# Fitting a minibinder to ribosomal protein uL10

How does a small protein cover a surface where valines and leucines lie among arginines and lysines? Nonpolar groups gain from leaving water, while the charges beside them are costly to bury. That is the problem at this site on bacterial large ribosomal subunit protein uL10.

Target sequence: MALSKSEKEKIVQDVKEVASNASSLVISDARGLKVSELSEIRTKANQSGIHIQVIKNSLAKLAFEGTDFGCSDEVLFGPSLFAFSFEEPGAAAKLLKTYAKNFDELEIKALVVEGQLLDGSQIDILAKLPSKEEAYGLIANVLQAPVGKFATLLNEVPSKLARVLTAVRDNKEASA

The starting binder, with 64 residues and three helices: SSLPERIEIMRQAVLALGFPPIPFEDFKMYYEILDAEIDDEDLSDEERDKKILKEMIADLREEQ

The predicted pose of the binder on its target:
Amino acid sequence: MALSKSEKEKIVQDVKEVASNASSLVISDARGLKVSELSEIRTKANQSGIHIQVIKNSLAKLAFEGTDFGCSDEVLFGPSLFAFSFEEPGAAAKLLKTYAKNFDELEIKALVVEGQLLDGSQIDILAKLPSKEEAYGLIANVLQAPVGKFATLLNEVPSKLARVLTAVRDNKEASA
Amino acid sequence: SSLPERIEIMRQAVLALGFPPIPFEDFKMYYEILDAEIDDEDLSDEERDKKILKEMIADLREEQ
Repeated sequence: MALSKSEKEKIVQDVKEVASNASSLVISDARGLKVSELSEIRTKANQSGIHIQVIKNSLAKLAFEGTDFGCSDEVLFGPSLFAFSFEEPGAAAKLLKTYAKNFDELEIKALVVEGQLLDGSQIDILAKLPSKEEAYGLIANVLQAPVGKFATLLNEVPSKLARVLTAVRDNKEASA
Repeated sequence: SSLPERIEIMRQAVLALGFPPIPFEDFKMYYEILDAEIDDEDLSDEERDKKILKEMIADLREEQ
């Protein structure tokens, strides 16, 4: 093993801090990617405010304890490339979806949003999630729109996120 | 020596072999992916780095 106990502890602490601030996570398998392909992904991730990192599974499990990402333990087999979104919960999903289409060796293993583990095939759901500002706009539009439009919006988002949006709506109605 | 120092030594060795320069952070991530593929925890740091370097060189030659 190339890492001391002290170095492992620092990695766990640093990753836990990132995970505690992140809105979503994309877990992928990057084995077989060329260095040039990796460089391109890293550059675009940095430009988009996405934290991308290779983390040994044992360290990731420790770091994710007590966070929304603890559910990921089920998919931590083999080497994993982790991509965290912050302000825009769909940012990492949009990025990795684009590169997985172009780079055959990049495989999306799983996604995590709002403590819910999604299969890699469900990447479109996460990639279509609005930013926090867009989510508030959707809620405002729903409060002015017919009930049918609200149901349509809820069907387009994961169930857990839909419950959050519904709770925000209900709180506004109660406060009015 | 520390892992960042060993990675930099490997990065310089790859450069000395005539491959295009690779920024440290890109090289480090590439190293980490290859290292994570190795299940044998009994390998010394030298044996592990030798395995990784061999795979890197093979991959870089294919990219040419």

Every structure and outcome here is computed, and none is measured. Each variant is compared with the working design, the best so far, and substitutions always refer to the binder.

## The central patch and the binder's ends

What does S2V+E63R do? Binder Ser2 has no regular partner, while Glu63 rests against target Lys34 and hydrogen-bonds to the Val35 backbone. The variant ranks lower, and the model cannot place it reliably. Arginine may suit the neighborhood of Lys34 poorly, though either substitution could be responsible.

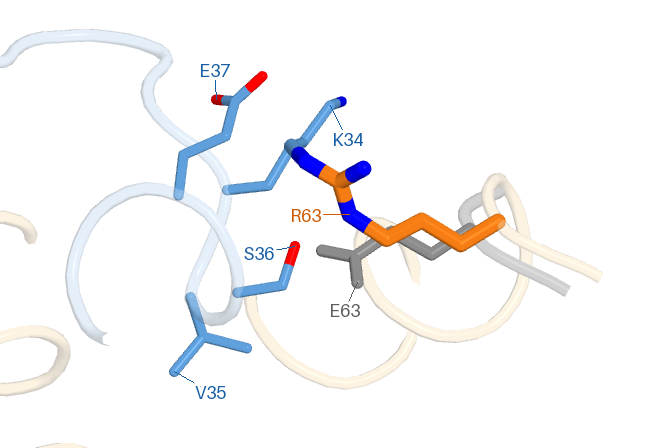
E63R, with the old side chain gray, the new one orange, and target Lys34, Val35, Ser36 and Glu37 blue. These views use one predicted model apiece and draw its polar contacts as dashes; only those that persist from model to model count as bonds in the text.

How about I33E+E63Y, which changes Glu63 along with binder Ile33, nestled against target Ala30, Leu38 and Val54? It ranks far lower, with no dependable pose. A charge in that nonpolar patch is plausibly costly, but the tyrosine may contribute.

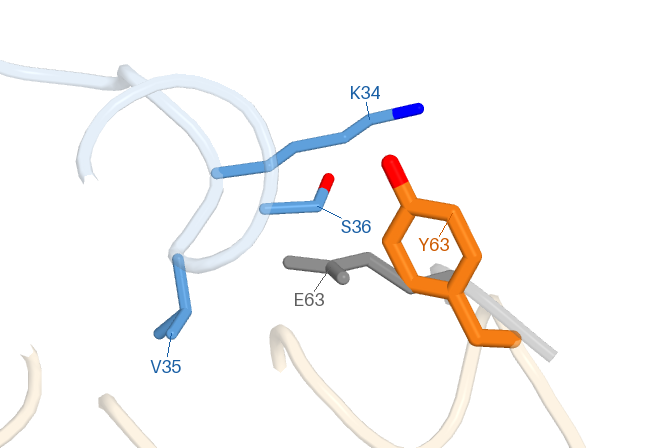
E63Y, overlaid on the earlier design's pose, near target Lys34, Val35 and Ser36.

Does P4A matter, given that binder Pro4 in the first helix has no lasting target contact? The ranking is about the same. Alanine finds no partner either, and proline stays.

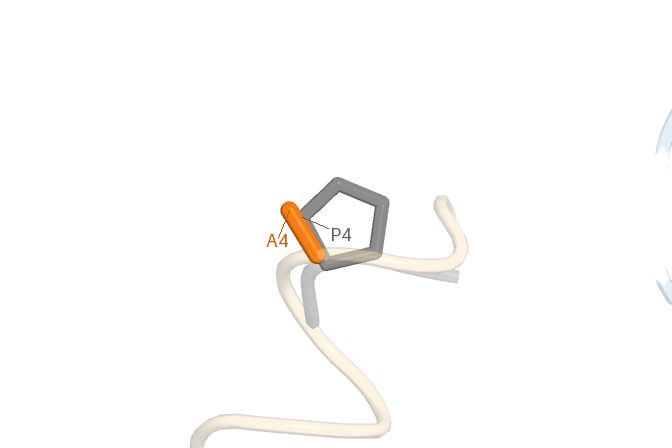
P4A, with no target residue near enough to draw.

What comes of L3V+M29V? Binder Leu3 grazes target Leu3, and Met29 reaches from the second helix to target Arg42, Ile52 and Leu81. By the model, this variant is less likely to bind, and its placement is uncertain. Valine may lack methionine's reach, although the substitutions are not tested separately.

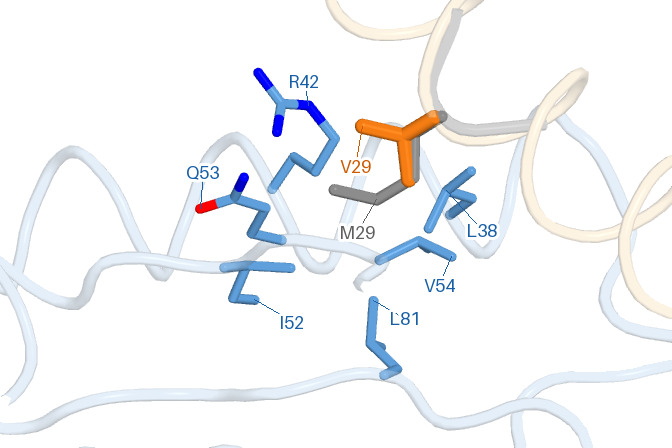
M29V among target Leu38, Arg42, Ile52, Val54 and Leu81.

## The target's N-terminus and the binder's second helix

Binder Arg48, in the third helix, only brushes target Met1, so what does R48L do? It ranks higher and becomes the working design. Leucine settles against target Ala2, a small nonpolar contact that may explain the gain in this setting.

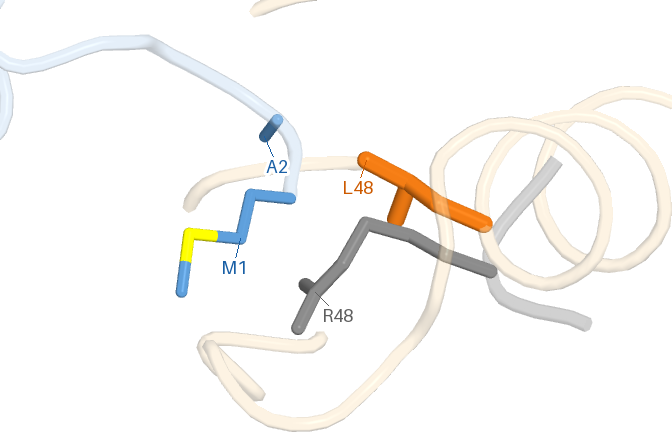
R48L beside target Met1 and Ala2.

How does E32L+E37M fare, replacing second-helix glutamates that lie against target Val54 and Arg31, respectively? The pair ranks lower. Both contacts survive, and binder Met37 adds target Pro79, so the contacts do not explain the drop.

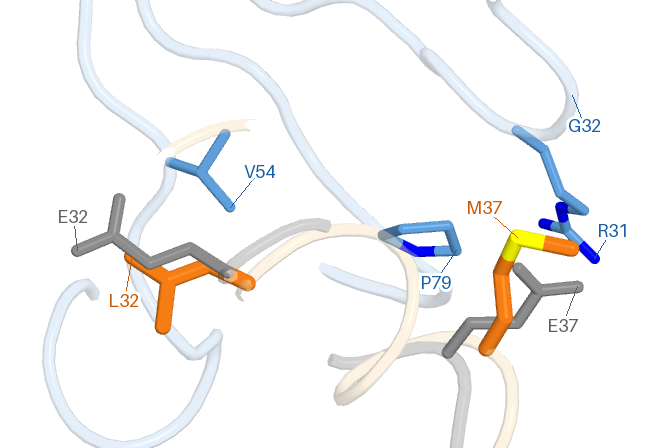
E32L+E37M with target Arg31, Gly32, Val54 and Pro79.

And E32L alone, at the position facing target Val54? This too ranks lower, although leucine still meets the valine. Glutamate's charge may be useful on this basic surface, or the position may be too exposed for leucine.

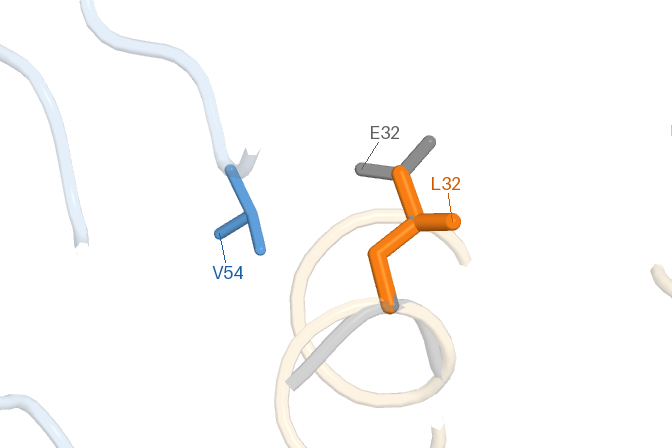
E32L next to target Val54.

What about Y30K+E37M, where binder Tyr30 covers target Val35 and Leu38, and Glu37 meets target Arg31? The model finds it more likely to bind, and both substitutions carry forward. Binder Lys30 keeps tyrosine's partners and hydrogen-bonds to the target's Leu33 backbone, while Met37 spans target Arg31 and Pro79. Binder Met29 and Glu63 also gain contacts. Lysine's nonpolar stem and polar tip seem well matched here, but neither substitution can take sole credit.

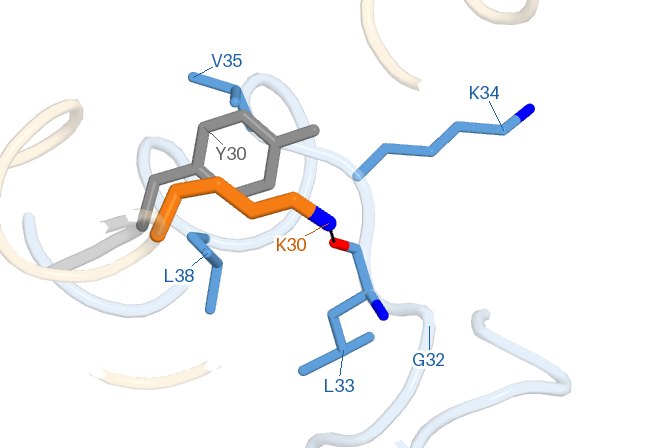
Y30K with target Leu33, Lys34, Val35 and Leu38.

## The binder's third helix and loops

What happens with L48R+L53F, replacing the leucine on target Ala2 and another with no regular partner? The rank hardly moves, and the working design stays. Binder Arg48 sits near the like-charged target Lys56, and the backbone hydrogen bond between binder Leu43 and target Met1 disappears. New contacts with Met1 from binder Leu3 and Asp35 may compensate.

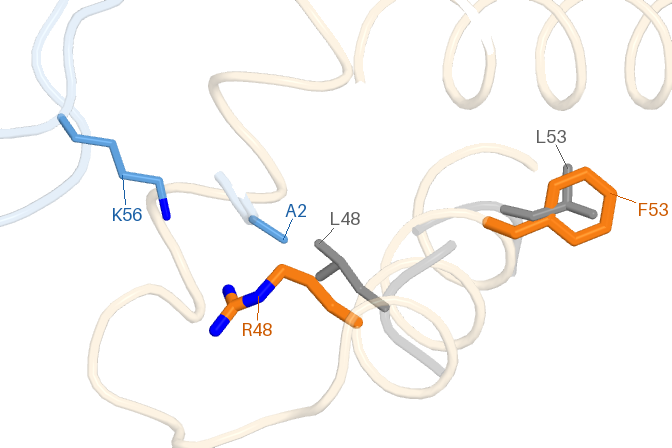
L48R+L53F with target Ala2 and Lys56.

Does S2T+D45M make a difference? Binder Ser2 has no consistent contact, and Asp45 skims target Met1 and Ala2. The variant ranks far lower and has no reliable pose. Such faint original contacts do not account for so large a fall.

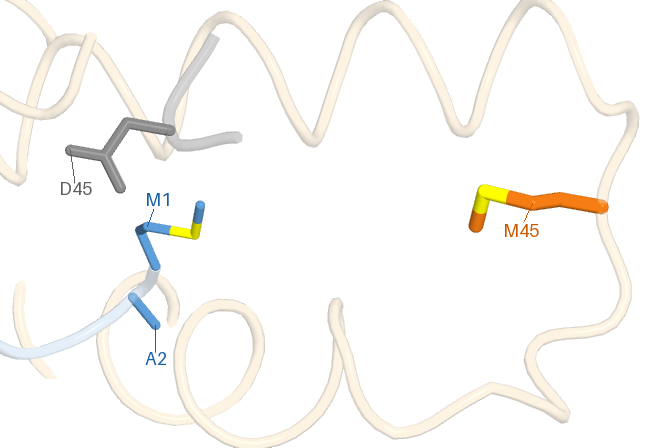
D45M, overlaid on the earlier design's pose, near target Met1 and Ala2.

Where does E32L+D39P land, changing the glutamate on target Val54 and a loop aspartate with no lasting partner? It ranks lower. Binder Leu32 retains Val54 and Pro39 grazes target Lys56, but binder Leu60 leaves target Val35 and Glu63 loses its hydrogen bonds to target Ser36. Since E32L is unfavorable alone, proline's share is unclear.

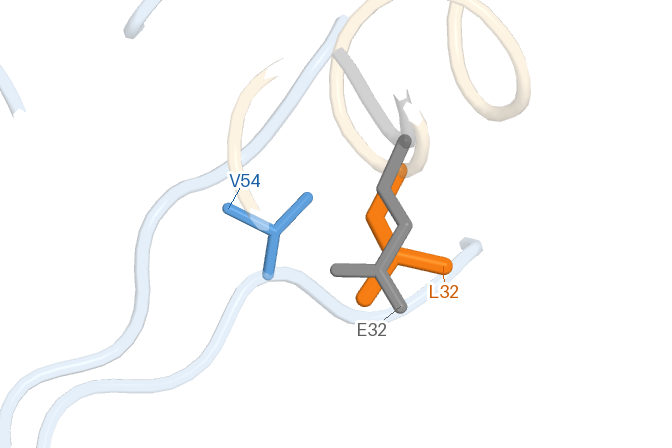
E32L facing target Val54.

What follows from L48R+A58K, given that binder Leu48 touches target Ala2 and Ala58 has no regular contact? Binding is less likely, by the model. Neither new side chain engages the target, and binder Leu43 loses its backbone bond, though Asp45 gains contacts with target Met1 and Ala2. Losing leucine may matter, but the earlier neutral result involving L48R suggests that the accompanying substitution counts too.

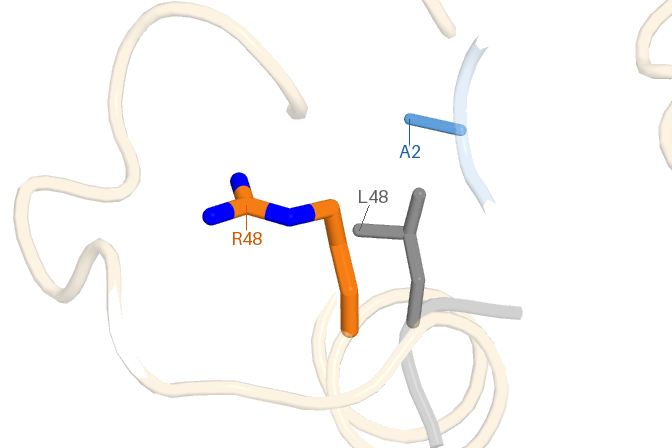
L48R near target Ala2.

What is the effect of L43I+D45S? Binder Leu43, in a loop, shares a backbone hydrogen bond with target Met1, and Asp45 brushes target Met1 and Ala2. This variant ranks higher and becomes the working design. Both new residues only skim Met1 and Ala2, but binder Leu3 now rests on target Leu3, and binder Arg6 hydrogen-bonds to the Ala2 backbone. The benefit may be indirect, through better seating of the target's N-terminus against the first helix.

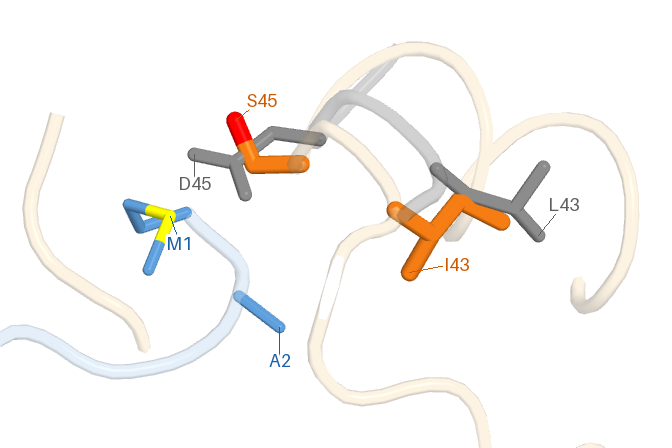
L43I+D45S beside target Met1 and Ala2.

## The first helix and the polar contacts

How does L3D do, when binder Leu3 touches target Leu3 and hydrogen-bonds through its backbone to target Glu7? It ranks lower. Aspartate puts a negative charge near Glu7, and binder Arg6 and Leu48 both lose target Ala2. Repulsion and lost packing are likely causes.

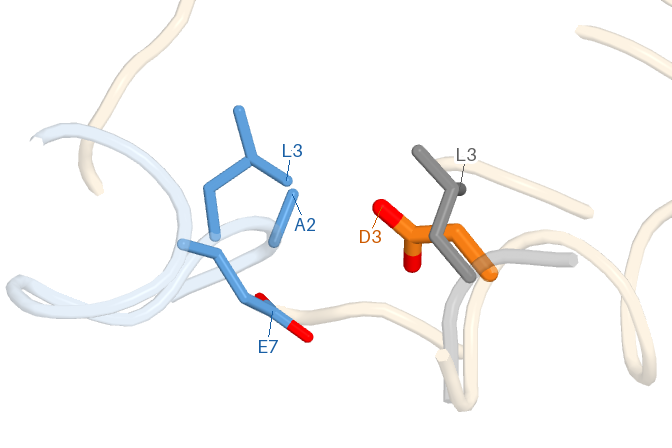
L3D with target Ala2, Leu3 and Glu7.

What about D26H? Binder Asp26, in the second helix, hydrogen-bonds to target Ser39 and forms a salt bridge with Arg42. The model rates this variant far less likely to bind. Histidine keeps the hydrogen bond and touches Arg42 without pairing charges. Binder Glu25 takes up a bridge to Arg42, and Leu48 loses target Ala2. The charge apparently works best from position 26.

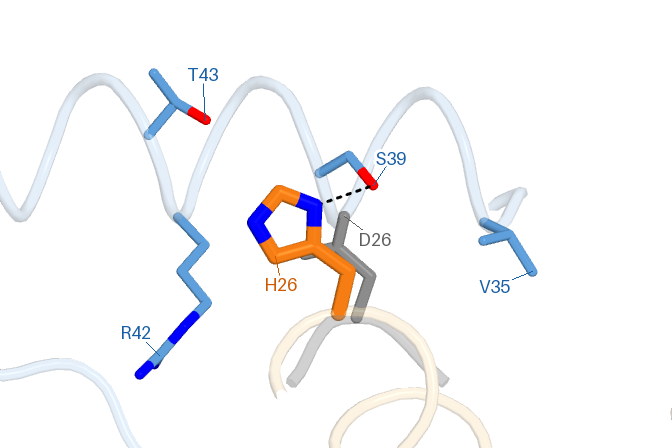
D26H among target Val35, Ser39, Arg42 and Thr43.

How does R6I+E25Y compare, replacing the arginine bonded to target Ala2 and the glutamate lying along target Arg42? It ranks far lower, and no trustworthy pose emerges. Losing the hydrogen bond, the acid near Arg42, or both could be the reason.

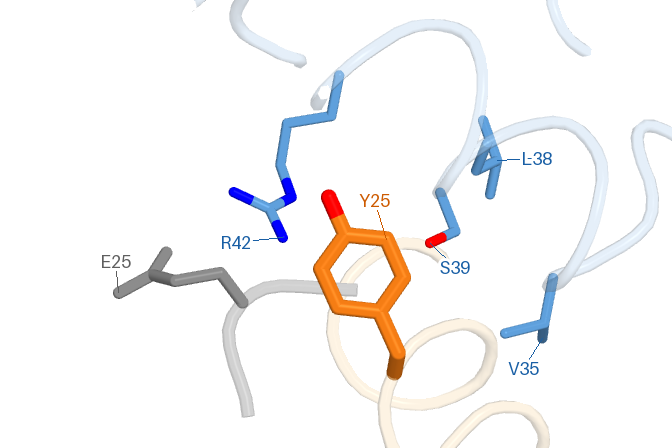
E25Y, overlaid on the earlier design's pose, with target Val35, Leu38, Ser39 and Arg42.

What does K30M+D35N bring? Binder Lys30 bonds to target Leu33 and covers Val35 and Leu38, while binder Asp35 forms a salt bridge with target Lys56. The pair ranks far lower. Methionine keeps only Val35, and asparagine merely grazes Lys56. Binder Glu41 also loses its salt bridge to target Lys8, and Glu63 a hydrogen bond to target Ser36. Similar size probably cannot replace these polar interactions, though each substitution's share is unknown.

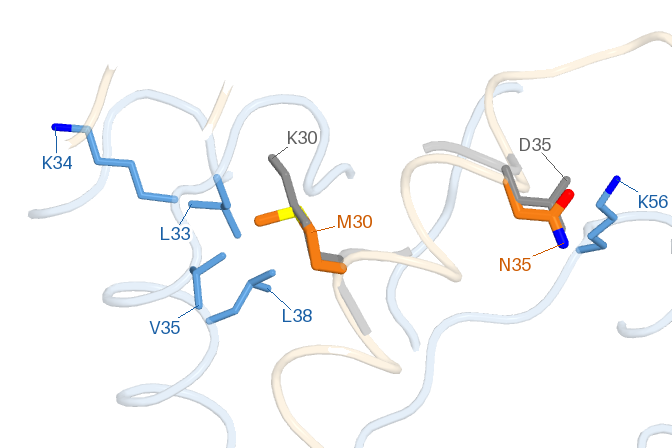
K30M+D35N with target Leu33, Val35, Leu38 and Lys56.

And L3V+L48F, where binder Leu3 meets target Leu3 and Glu7, and binder Leu48 meets target Ala2? This ranks far lower. Valine keeps the nonpolar contact but loses the bond to Glu7, and phenylalanine lies on target Met1. Binder Arg6 trades its Ala2 bond for contact with Met1, and Glu41 loses its salt bridge. Side-chain shape seems to matter here, even among nonpolar residues.

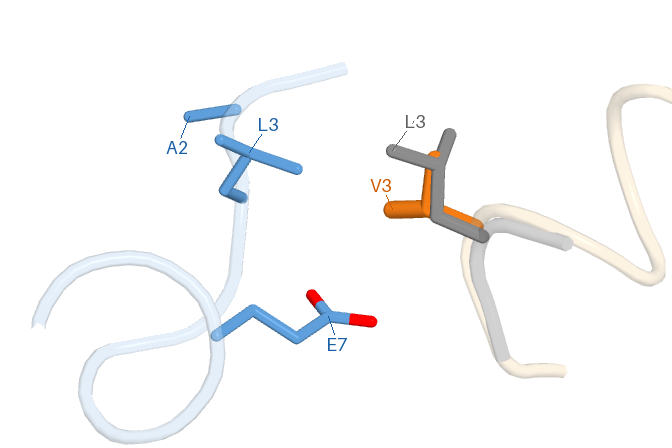
L3V beside target Ala2, Leu3 and Glu7.

## The whole interface

The best design carries Y30K+E37M+L43I+D45S+R48L. It ranks far higher than the start, and its interface is predicted with confidence.

Its sequence: SSLPERIEIMRQAVLALGFPPIPFEDFKMKYEILDAMIDDEDISSEELDKKILKEMIADLREEQ

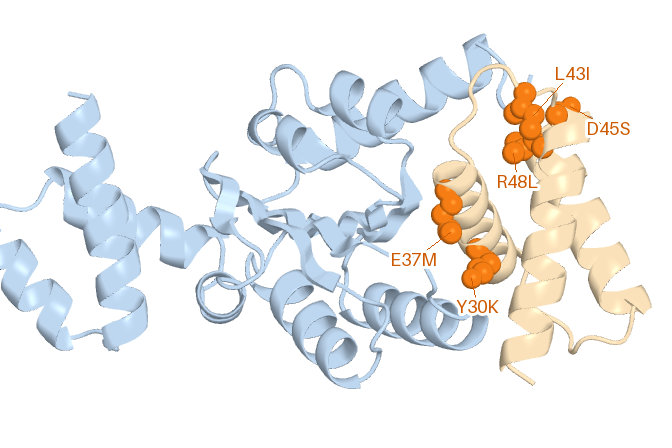
The final complex, with the target pale blue, the binder pale orange and side chains that differ from the start as orange spheres.

The predictions favor a nonpolar center, with binder Met29 and Ile33 over target Leu38 and Val54, and binder Ile22 and Leu60 on target Val35. Binder Ala36 and Met37 extend it to target Pro79, though none of these positions is tested alone.

Around that center, they favor well-placed charges. The clearest cases are binder Asp26 opposite target Arg42, and glutamate over leucine at position 32. Paired substitutions also support binder Lys30 at the target's Leu33 backbone, Asp35 at target Lys56, and Glu63 at target Val35 and Ser36.

At the target's N-terminus, the model prefers leucine at binder positions 3 and 48, alongside Arg6 and the combination of Ile43 with Ser45.

The changes to avoid, by these predictions, are an acid beside target Glu7, the loss of Asp26's salt bridge and, more tentatively, a charge or shorter side chain in the nonpolar center. Even lightly touching positions deserve care, since changes there can move the ranking in either direction.